The starting design was an antibody Fv modelled against an ArsR family transcriptional regulator from the Bacteroidota/Chlorobiota group. Its heavy chain (HC) and light chain (LC) covered neighbouring patches of the target's helices and loops. All structures and binding effects described here were predicted by computation, and none was measured.

Target sequence: MNLRIATEIGKCLSNKIRFQILEWLKEPEKHFPPHETLKHFNDGVCVTYIQEKTGLSQSTISTYLTNMEKCGLLISTRHGKWSYLKRNEATIKAFTEYLT

Starting design: VH: EVQLQQSGPELVQPGASVKISCKTSGYSFTDDMLHWVKQSHGKSLEWIGGILTEDDYTSYKQSFKDKATLTVDKSSSTAYMELNSLTSEDSAVYYCATHDLEYWGQGTLVTVSA VL: DILLTQSPAILSVSPGERVSFSCRASQSIFKNLHWFQQRINGSPRLLIEYATKLESGIPSRFSGSGSGTDFTLTINSVESEDIADYYCQQPNKFPLTFGSGTKLEIK

Modelled complex:
Amino acid sequence: MNLRIATEIGKCLSNKIRFQILEWLKEPEKHFPPHETLKHFNDGVCVTYIQEKTGLSQSTISTYLTNMEKCGLLISTRHGKWSYLKRNEATIKAFTEYLT
Amino acid sequence: EVQLQQSGPELVQPGASVKISCKTSGYSFTDDMLHWVKQSHGKSLEWIGGILTEDDYTSYKQSFKDKATLTVDKSSSTAYMELNSLTSEDSAVYYCATHDLEYWGQGTLVTVSA
Amino acid sequence: DILLTQSPAILSVSPGERVSFSCRASQSIFKNLHWFQQRINGSPRLLIEYATKLESGIPSRFSGSGSGTDFTLTINSVESEDIADYYCQQPNKFPLTFGSGTKLEIK
Repeated sequence: MNLRIATEIGKCLSNKIRFQILEWLKEPEKHFPPHETLKHFNDGVCVTYIQEKTGLSQSTISTYLTNMEKCGLLISTRHGKWSYLKRNEATIKAFTEYLT
Repeated sequence: EVQLQQSGPELVQPGASVKISCKTSGYSFTDDMLHWVKQSHGKSLEWIGGILTEDDYTSYKQSFKDKATLTVDKSSSTAYMELNSLTSEDSAVYYCATHDLEYWGQGTLVTVSA
Repeated sequence: DILLTQSPAILSVSPGERVSFSCRASQSIFKNLHWFQQRINGSPRLLIEYATKLESGIPSRFSGSGSGTDFTLTINSVESEDIADYYCQQPNKFPLTFGSGTKLEIK
């Protein structure tokens, strides 16, 4: 983690809705249904549930989630044609340690 | 301090239109979704719709799609709701609120009378 | 649309009593339930978010519990300033919806 990378993470988190998505994913079982077939959260939450919860257009939420993945805050996993997102705890830990 | 200051009360005739303003201060206007809520005669709160200030994306409750139009003016940090074709059923207090509904305007009383 | 049913419509209690407000959702909303207070002539005020998280500046006598479809707001010891209408609200899915409210009266 260096100043340039930390700045990119900060830019990503400067939006309340992107920050809120990260907060929901701390405890996904409190906010979202599990994987429709597997009934667990091991790979996070389906993108469609995140979109439905924010009420944003598909294009806006897709941009938000892509930016959060590119800055390293989220990890994407594909199951069939659906994408699942969870927190990147290693990046989040590195960021918080960099700030302290 | 976050503040949402709404325009004053409106007394209007049936069939007219009204435009309510919601001026915001104390936070970043361009990264929020502002909501509008109707409170009829002493009781229910009803979500009308919301507007994402970043790109003017709007979402409406189905029953308000032909009644309400949400807009923003980023230069003045002000959101607007226009209500058209007013009837007595539109008489209510109307609120604006932040994305998380943590901060609310003071409300705008709209009275529709013949 | 997710329907929120609040009961009872009116609660009448004495100062210092414990009071509970009920909210039931028409489908599971997990922990996605907020509570609001509205005093006479006032705007709604957020008390509790996500069923249990007390908002900053709200007295600790307020608490929330529940998940799924059944939720409770509790005032541990009612004070005269608590005279208000109380609403539950779901942020789980659009359109956002509110309960019909419960009026708290103090004798």

Numbering is sequential along each chain. HC Asp32 formed a salt bridge with target Lys16, and HC His99 rested against target Ile17. In CDR-H2, HC Glu54 and HC Asp55 hydrogen-bonded to target Tyr64 and Thr60, respectively, while HC Tyr57 covered target Leu56 and Ser57. The LC lay across target Trp24, the stretch from Lys30 to Pro33, and Lys53 to Gly55.

The first round made LC p.Lys31Gly in CDR-L1, where the lysine lay against target Lys30 and shared a backbone-to-backbone hydrogen bond with it. Predicted affinity increased, and this design became the running best. Glycine kept the bond, and LC Tyr50 gained a backbone hydrogen bond with the same target lysine. Removing a positive charge beside another may have helped, as may glycine's flexibility.

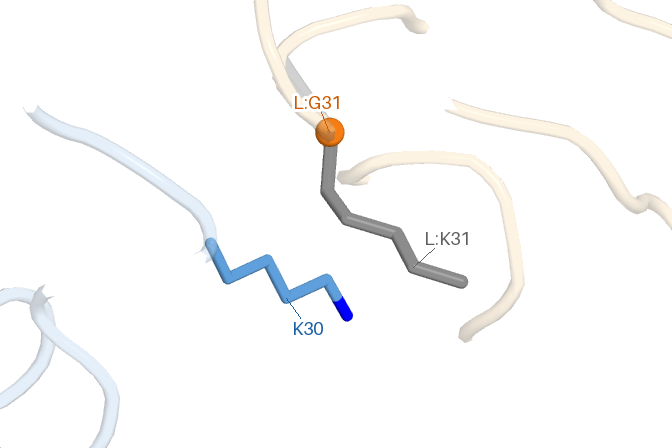
LC p.Lys31Gly beside target Lys30, with the old side chain in gray, the new one in orange and the target in blue. Here and below, any dashes link polar atoms that lie close in one sampled model; some don't hold up in repeat predictions, and the text doesn't count them.

Next came LC p.Phe30Tyr, at a ring that nestled against target His31, Phe32 and Pro33. Predicted affinity was essentially unchanged, so the running best stood. Tyrosine made the same contacts, and its hydroxyl apparently added nothing.

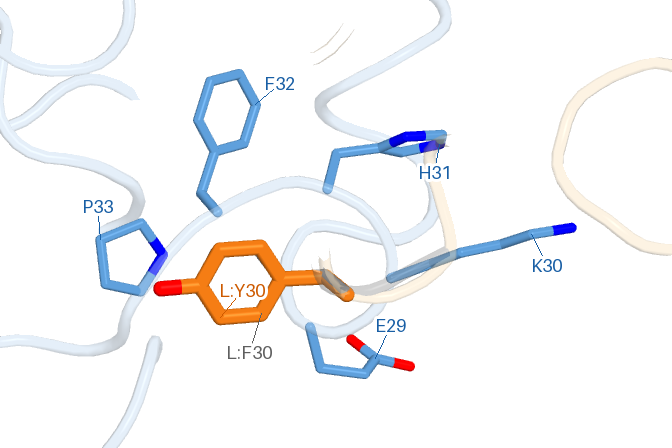
LC p.Phe30Tyr with target residues Glu29 to Pro33.

HC p.Glu54Tyr replaced the glutamate that hydrogen-bonded to target Tyr64. The change was expected to reduce affinity and was dropped. The new tyrosine found no stable contact, suggesting that a bulky ring could not stand in for the flexible carboxylate.

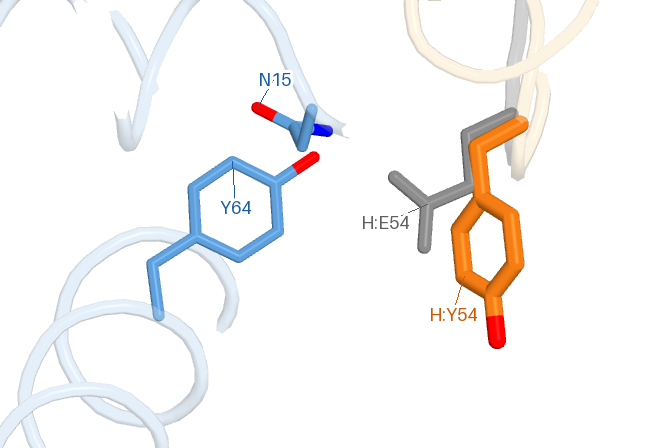
HC p.Glu54Tyr near target Asn15 and Tyr64.

The fourth round combined LC p.Phe30Tyr, p.Asn32Ser, p.Tyr50Phe and p.Phe94Tyr. LC Phe30 had lain along target His31 to Pro33, and LC Asn32 had hydrogen-bonded to target His31 and Lys53. LC Tyr50 had bonded to target Trp24 and Lys30 and leaned on Trp24 and His31, while LC Phe94 had covered target Thr54 and Gly55. Predicted affinity decreased sharply, and the set was discarded. The complex could not be modelled reliably. Shortening the asparagine and removing the LC Tyr50 hydroxyl both threatened hydrogen bonds, but this round could not separate their effects.

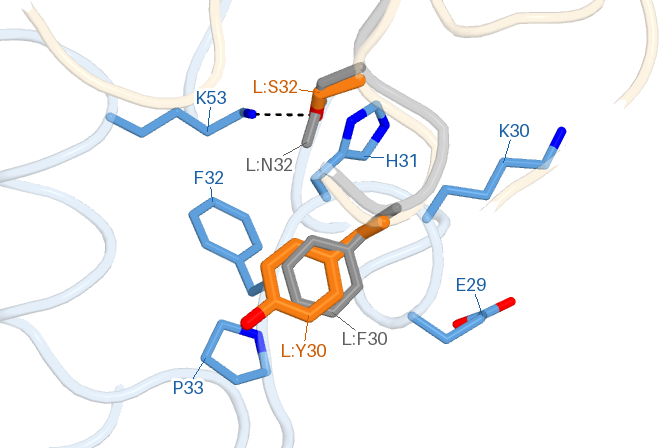
LC p.Phe30Tyr and p.Asn32Ser with target Glu29 to Pro33 and Lys53.

HC p.Tyr57Lys and p.Ser59Leu were then tried with LC p.Gly31Glu and p.Asn92Arg. HC Tyr57 had covered target Leu56 and Ser57, HC Ser59 had grazed target Gly55, and LC Gly31 and LC Asn92 had hydrogen-bonded to target Lys30 and Lys53, respectively. The combination was expected to reduce affinity and was not kept. HC Lys57 bonded to target Thr60, HC Leu59 met target Gly55, LC Glu31 added packing against target Lys30, and LC Arg92 formed a salt bridge with target Glu52. However, HC Glu54 and HC Asp55 lost their hydrogen bonds, and LC Tyr50 lost its backbone bond. The new contacts probably did not repay the disruption.

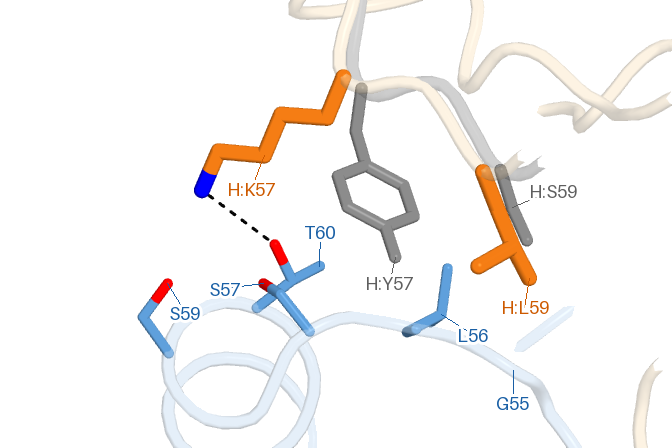
HC p.Tyr57Lys and p.Ser59Leu near target Gly55, Leu56, Ser57 and Thr60.

LC p.Tyr50Leu altered the CDR-L2 residue that engaged target Trp24, Lys30 and His31. A large decrease in predicted affinity followed, leaving the running best in place. No dependable binding arrangement emerged, perhaps because leucine offered neither a flat ring nor a polar tip.

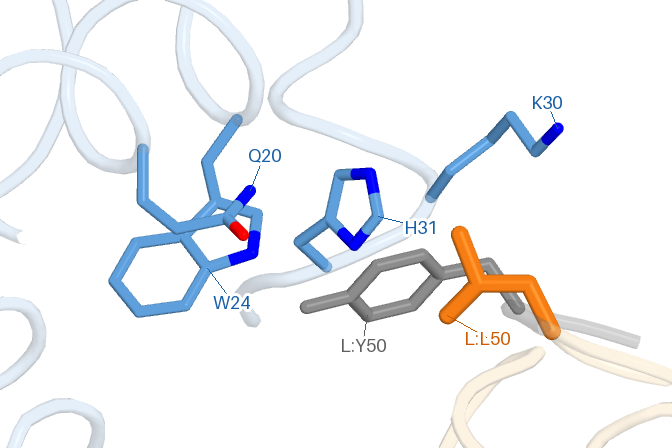
LC p.Tyr50Leu with target Gln20, Trp24, Lys30 and His31.

LC p.Tyr50Phe removed only the hydroxyl of the tyrosine, which hydrogen-bonded to target Trp24. This was expected to reduce affinity greatly and was rejected. Phenylalanine preserved the packing against target Trp24 and His31 and the backbone bond with target Lys30, so the missing bond to Trp24 was the likeliest cause.

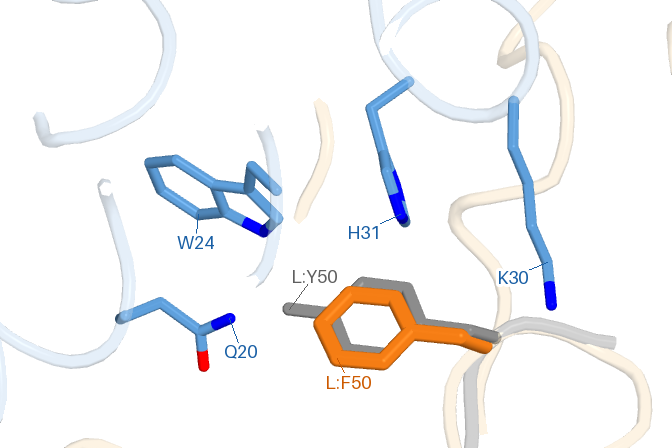
LC p.Tyr50Phe with target Gln20, Trp24, Lys30 and His31.

The eighth round joined HC p.Tyr27Arg, p.Tyr57His and p.Ser59Asp with LC p.Pro91Gly. HC Tyr27 had made no lasting contact, HC Tyr57 had covered target Leu56 and Ser57, and HC Ser59 and LC Pro91 had only brushed target Gly55 and Lys53, respectively. Predicted affinity decreased steeply, and none of the changes was retained. HC His57 merely skimmed the target, and the other new residues added no contact. HC Glu54 gained a bond to target Asn15 and LC Phe94 reached target Lys53, but LC Tyr50 lost its backbone bond. Poorer packing at HC position 57 or altered loop shapes could have been responsible.

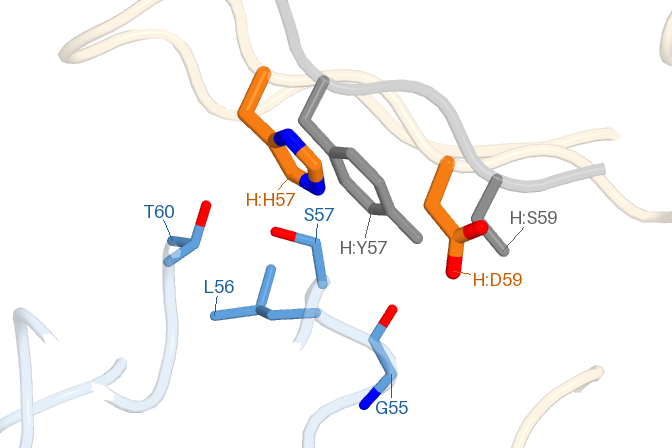
HC p.Tyr57His and p.Ser59Asp near target Gly55, Leu56, Ser57 and Thr60.

LC p.Tyr50Trp, p.Thr52Asp, p.Asn92Glu and p.Phe94His followed. LC Tyr50 had engaged target Trp24, Lys30 and His31, LC Thr52 and LC Asn92 had hydrogen-bonded to target Lys30 and Lys53, respectively, and LC Phe94 had covered target Thr54 and Gly55. Predicted affinity held about level, and the running best stayed. LC Trp50 kept the packing and backbone bond but made no hydrogen bond to target Trp24, and LC His94 packed only against target Gly55. Both new acids formed salt bridges with the neighbouring target lysines. Those bridges, or tryptophan's broader ring, may have offset the losses.

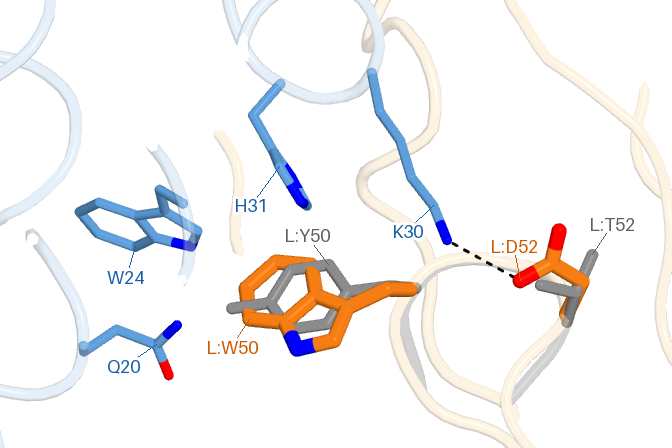
LC p.Tyr50Trp and p.Thr52Asp with target Gln20, Trp24, Lys30 and His31.

The tenth round paired HC p.Glu54His and p.Tyr57Leu with LC p.Phe30Gln and p.Tyr50Ser. The old HC residues had contacted target Tyr64, Leu56 and Ser57, and the old LC residues target Trp24 and Lys30 to Pro33. The set was expected to reduce affinity severely and was abandoned. Its placement on the target was uncertain, plausibly because aromatic surface and hydrogen bonds were removed across both chains at once.

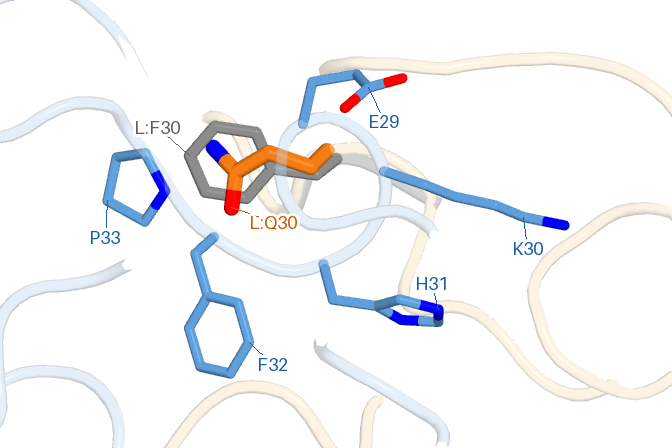
LC p.Phe30Gln with target residues Glu29 to Pro33.

LC p.Pro91Ser replaced a CDR-L3 proline in marginal contact with target Lys53. No appreciable change in affinity was predicted, and the proline stayed. Serine gained a backbone hydrogen bond with that lysine, a benefit possibly cancelled by a looser loop.

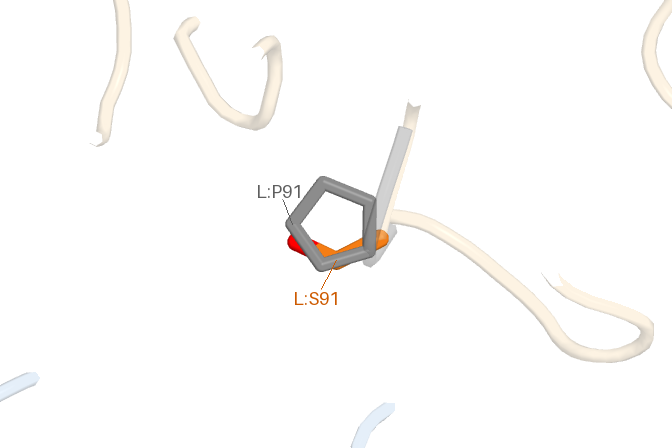
LC p.Pro91Ser, with no target residue close enough to be drawn.

LC p.Tyr50Asn returned to the ring that met target Trp24, Lys30 and His31. Predicted affinity decreased drastically, and the tyrosine was retained. No trustworthy model of the complex resulted. Asparagine can form hydrogen bonds, but it probably lacked the reach and surface needed here.

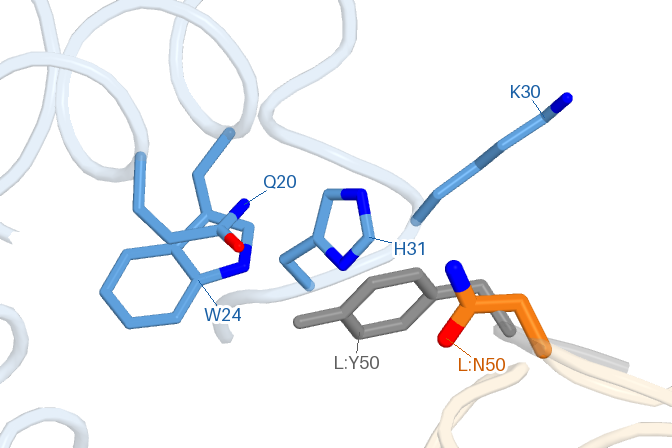
LC p.Tyr50Asn with target Gln20, Trp24, Lys30 and His31.

LC p.Asn92Phe exchanged the CDR-L3 asparagine that hydrogen-bonded to target Lys53. It was expected to enhance affinity and joined LC Gly31 in the running best. The new ring settled against target Pro33, while LC Phe30 lost contact with target His31. Aromatic rings pair well with proline, and this nonpolar contact seemingly outweighed the lost bond.

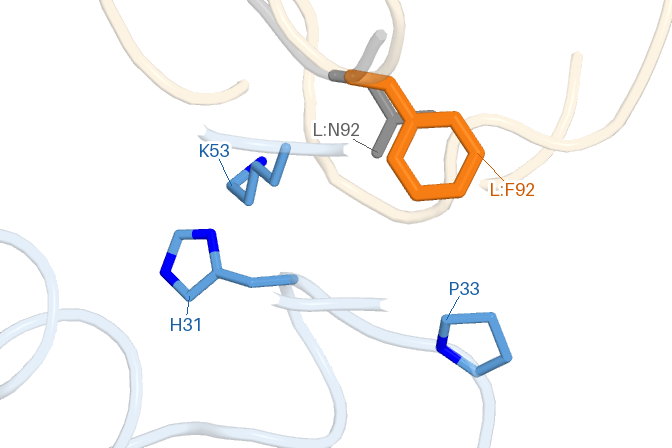
LC p.Asn92Phe with target His31, Pro33 and Lys53.

On this background, LC p.Phe30Tyr was tried at a ring now touching target Phe32 and Pro33. Predicted affinity hardly moved, and the change was not adopted. The contacts were the same, again suggesting that either ring served.

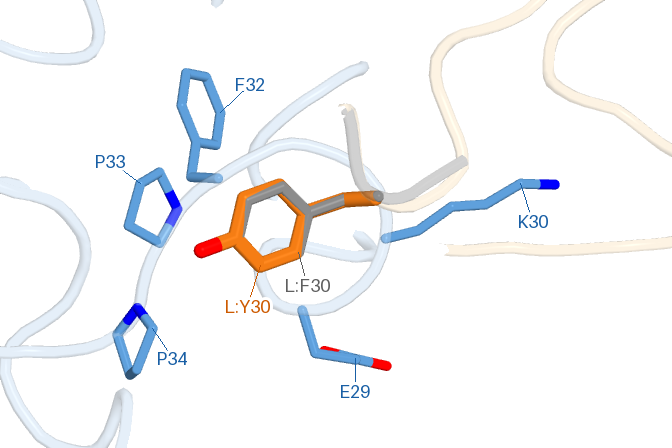
LC p.Phe30Tyr with target Glu29, Lys30, Phe32, Pro33 and Pro34.

LC p.Phe92Pro replaced the ring resting on target Pro33. The result was a large decrease in predicted affinity, so phenylalanine remained. The binding geometry was no longer well defined. Proline removed the aromatic face and may also have distorted CDR-L3.

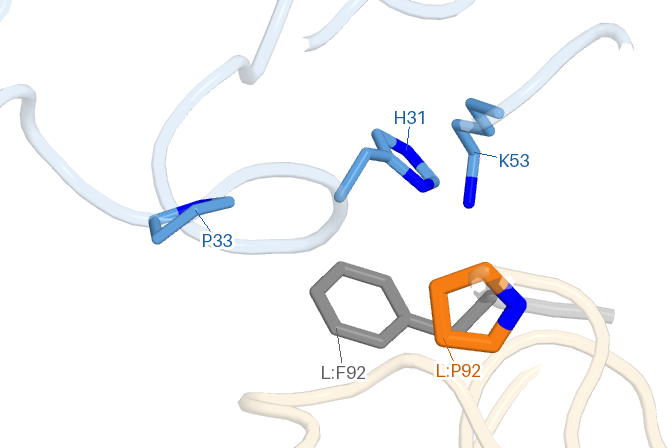
LC p.Phe92Pro with target His31, Pro33 and Lys53.

LC p.Ile29Val trimmed a CDR-L1 residue with no persistent target contact. Affinity was predicted to stay about the same, and the running best was unchanged. Valine also stayed clear of the target, consistent with a position that mainly supported the loop.

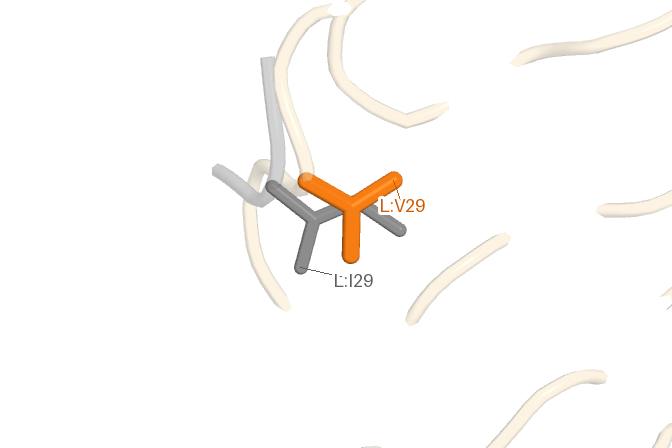
LC p.Ile29Val, with no target residue close enough to be drawn.

LC p.Phe92Ser put a small polar residue in place of the ring against target Pro33. Predicted affinity decreased markedly, and the change was set aside. Serine only grazed target Glu52 and Lys53, although LC Phe30 regained target His31. It offered neither phenylalanine's packing nor the earlier asparagine's hydrogen bond, which likely explained the loss.

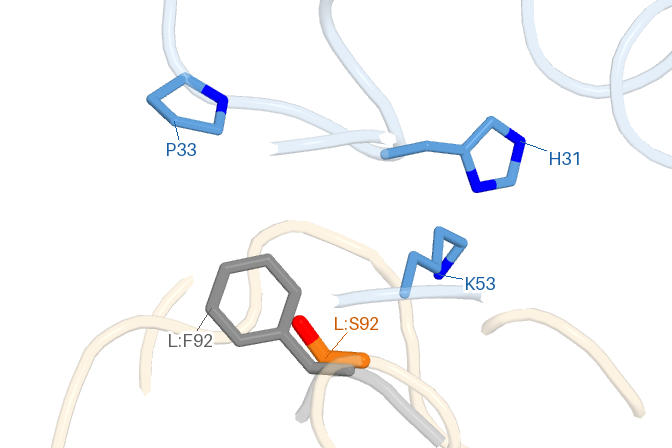
LC p.Phe92Ser with target His31, Pro33 and Lys53.

The eighteenth round combined HC p.Met33Ile with LC p.Ile29Val, p.Phe30Tyr and p.Phe94Tyr. HC Met33 had just brushed target Leu56, and LC Ile29 had no lasting contact. LC Phe30 had lain against target Phe32 and Pro33, and LC Phe94 against target Thr54 and Gly55. Predicted affinity increased, making this the running best. HC Ile33 packed against target Ile17 and Leu56, and LC Tyr94 added a hydrogen bond to the backbone of target Thr54. Nearby, HC Asp31 bonded to the backbone of target Lys16, and HC Glu54 gained packing against target Tyr64. The changes at LC positions 29 and 30 altered no contacts and had each been neutral alone. This pointed toward HC Ile33, LC Tyr94 or both, although neither was tested separately.

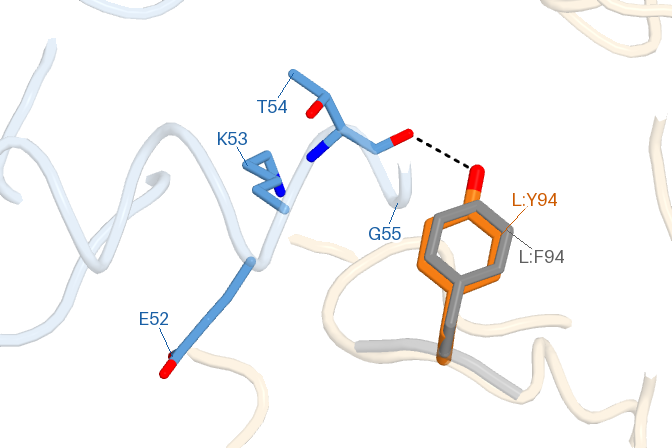
LC p.Phe94Tyr with target Glu52, Lys53, Thr54 and Gly55.

That design was the best overall, carrying HC p.Met33Ile and LC p.Ile29Val, p.Phe30Tyr, p.Lys31Gly, p.Asn92Phe and p.Phe94Tyr. Its interface was confidently modelled, and its predicted affinity was far higher than at the start.

Final design: VH: EVQLQQSGPELVQPGASVKISCKTSGYSFTDDILHWVKQSHGKSLEWIGGILTEDDYTSYKQSFKDKATLTVDKSSSTAYMELNSLTSEDSAVYYCATHDLEYWGQGTLVTVSA VL: DILLTQSPAILSVSPGERVSFSCRASQSVYGNLHWFQQRINGSPRLLIEYATKLESGIPSRFSGSGSGTDFTLTINSVESEDIADYYCQQPFKYPLTFGSGTKLEIK

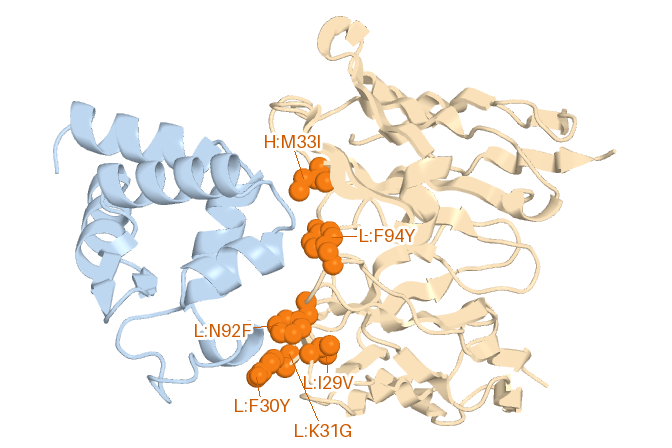
The whole final complex, with the target in pale blue, the binder in pale orange and the side chains that differ from the start as orange spheres.

For this target, the predictions favored aromatic LC residues supported by well-placed hydrogen bonds. They preferred tyrosine at LC position 50 against target Trp24 and His31, phenylalanine at LC position 92 against target Pro33, and either ring at LC position 30. Glycine was preferred to lysine at LC position 31, beside target Lys30, and glutamate to tyrosine at HC position 54, facing target Tyr64.

Support was less direct for a branched hydrophobic residue at HC position 33, against target Ile17 and Leu56, and for tyrosine at LC position 94, by target Thr54. The best model also kept HC Asp32 and HC Asp55 paired with target Lys16 and Thr60, HC Tyr57 over target Leu56, and LC Asn32 bonded to target His31 and Lys53. The predictions argued against leucine, asparagine or phenylalanine at LC position 50, against proline or serine at LC position 92, and against adding contacts at the cost of the existing CDR-H2 hydrogen bonds.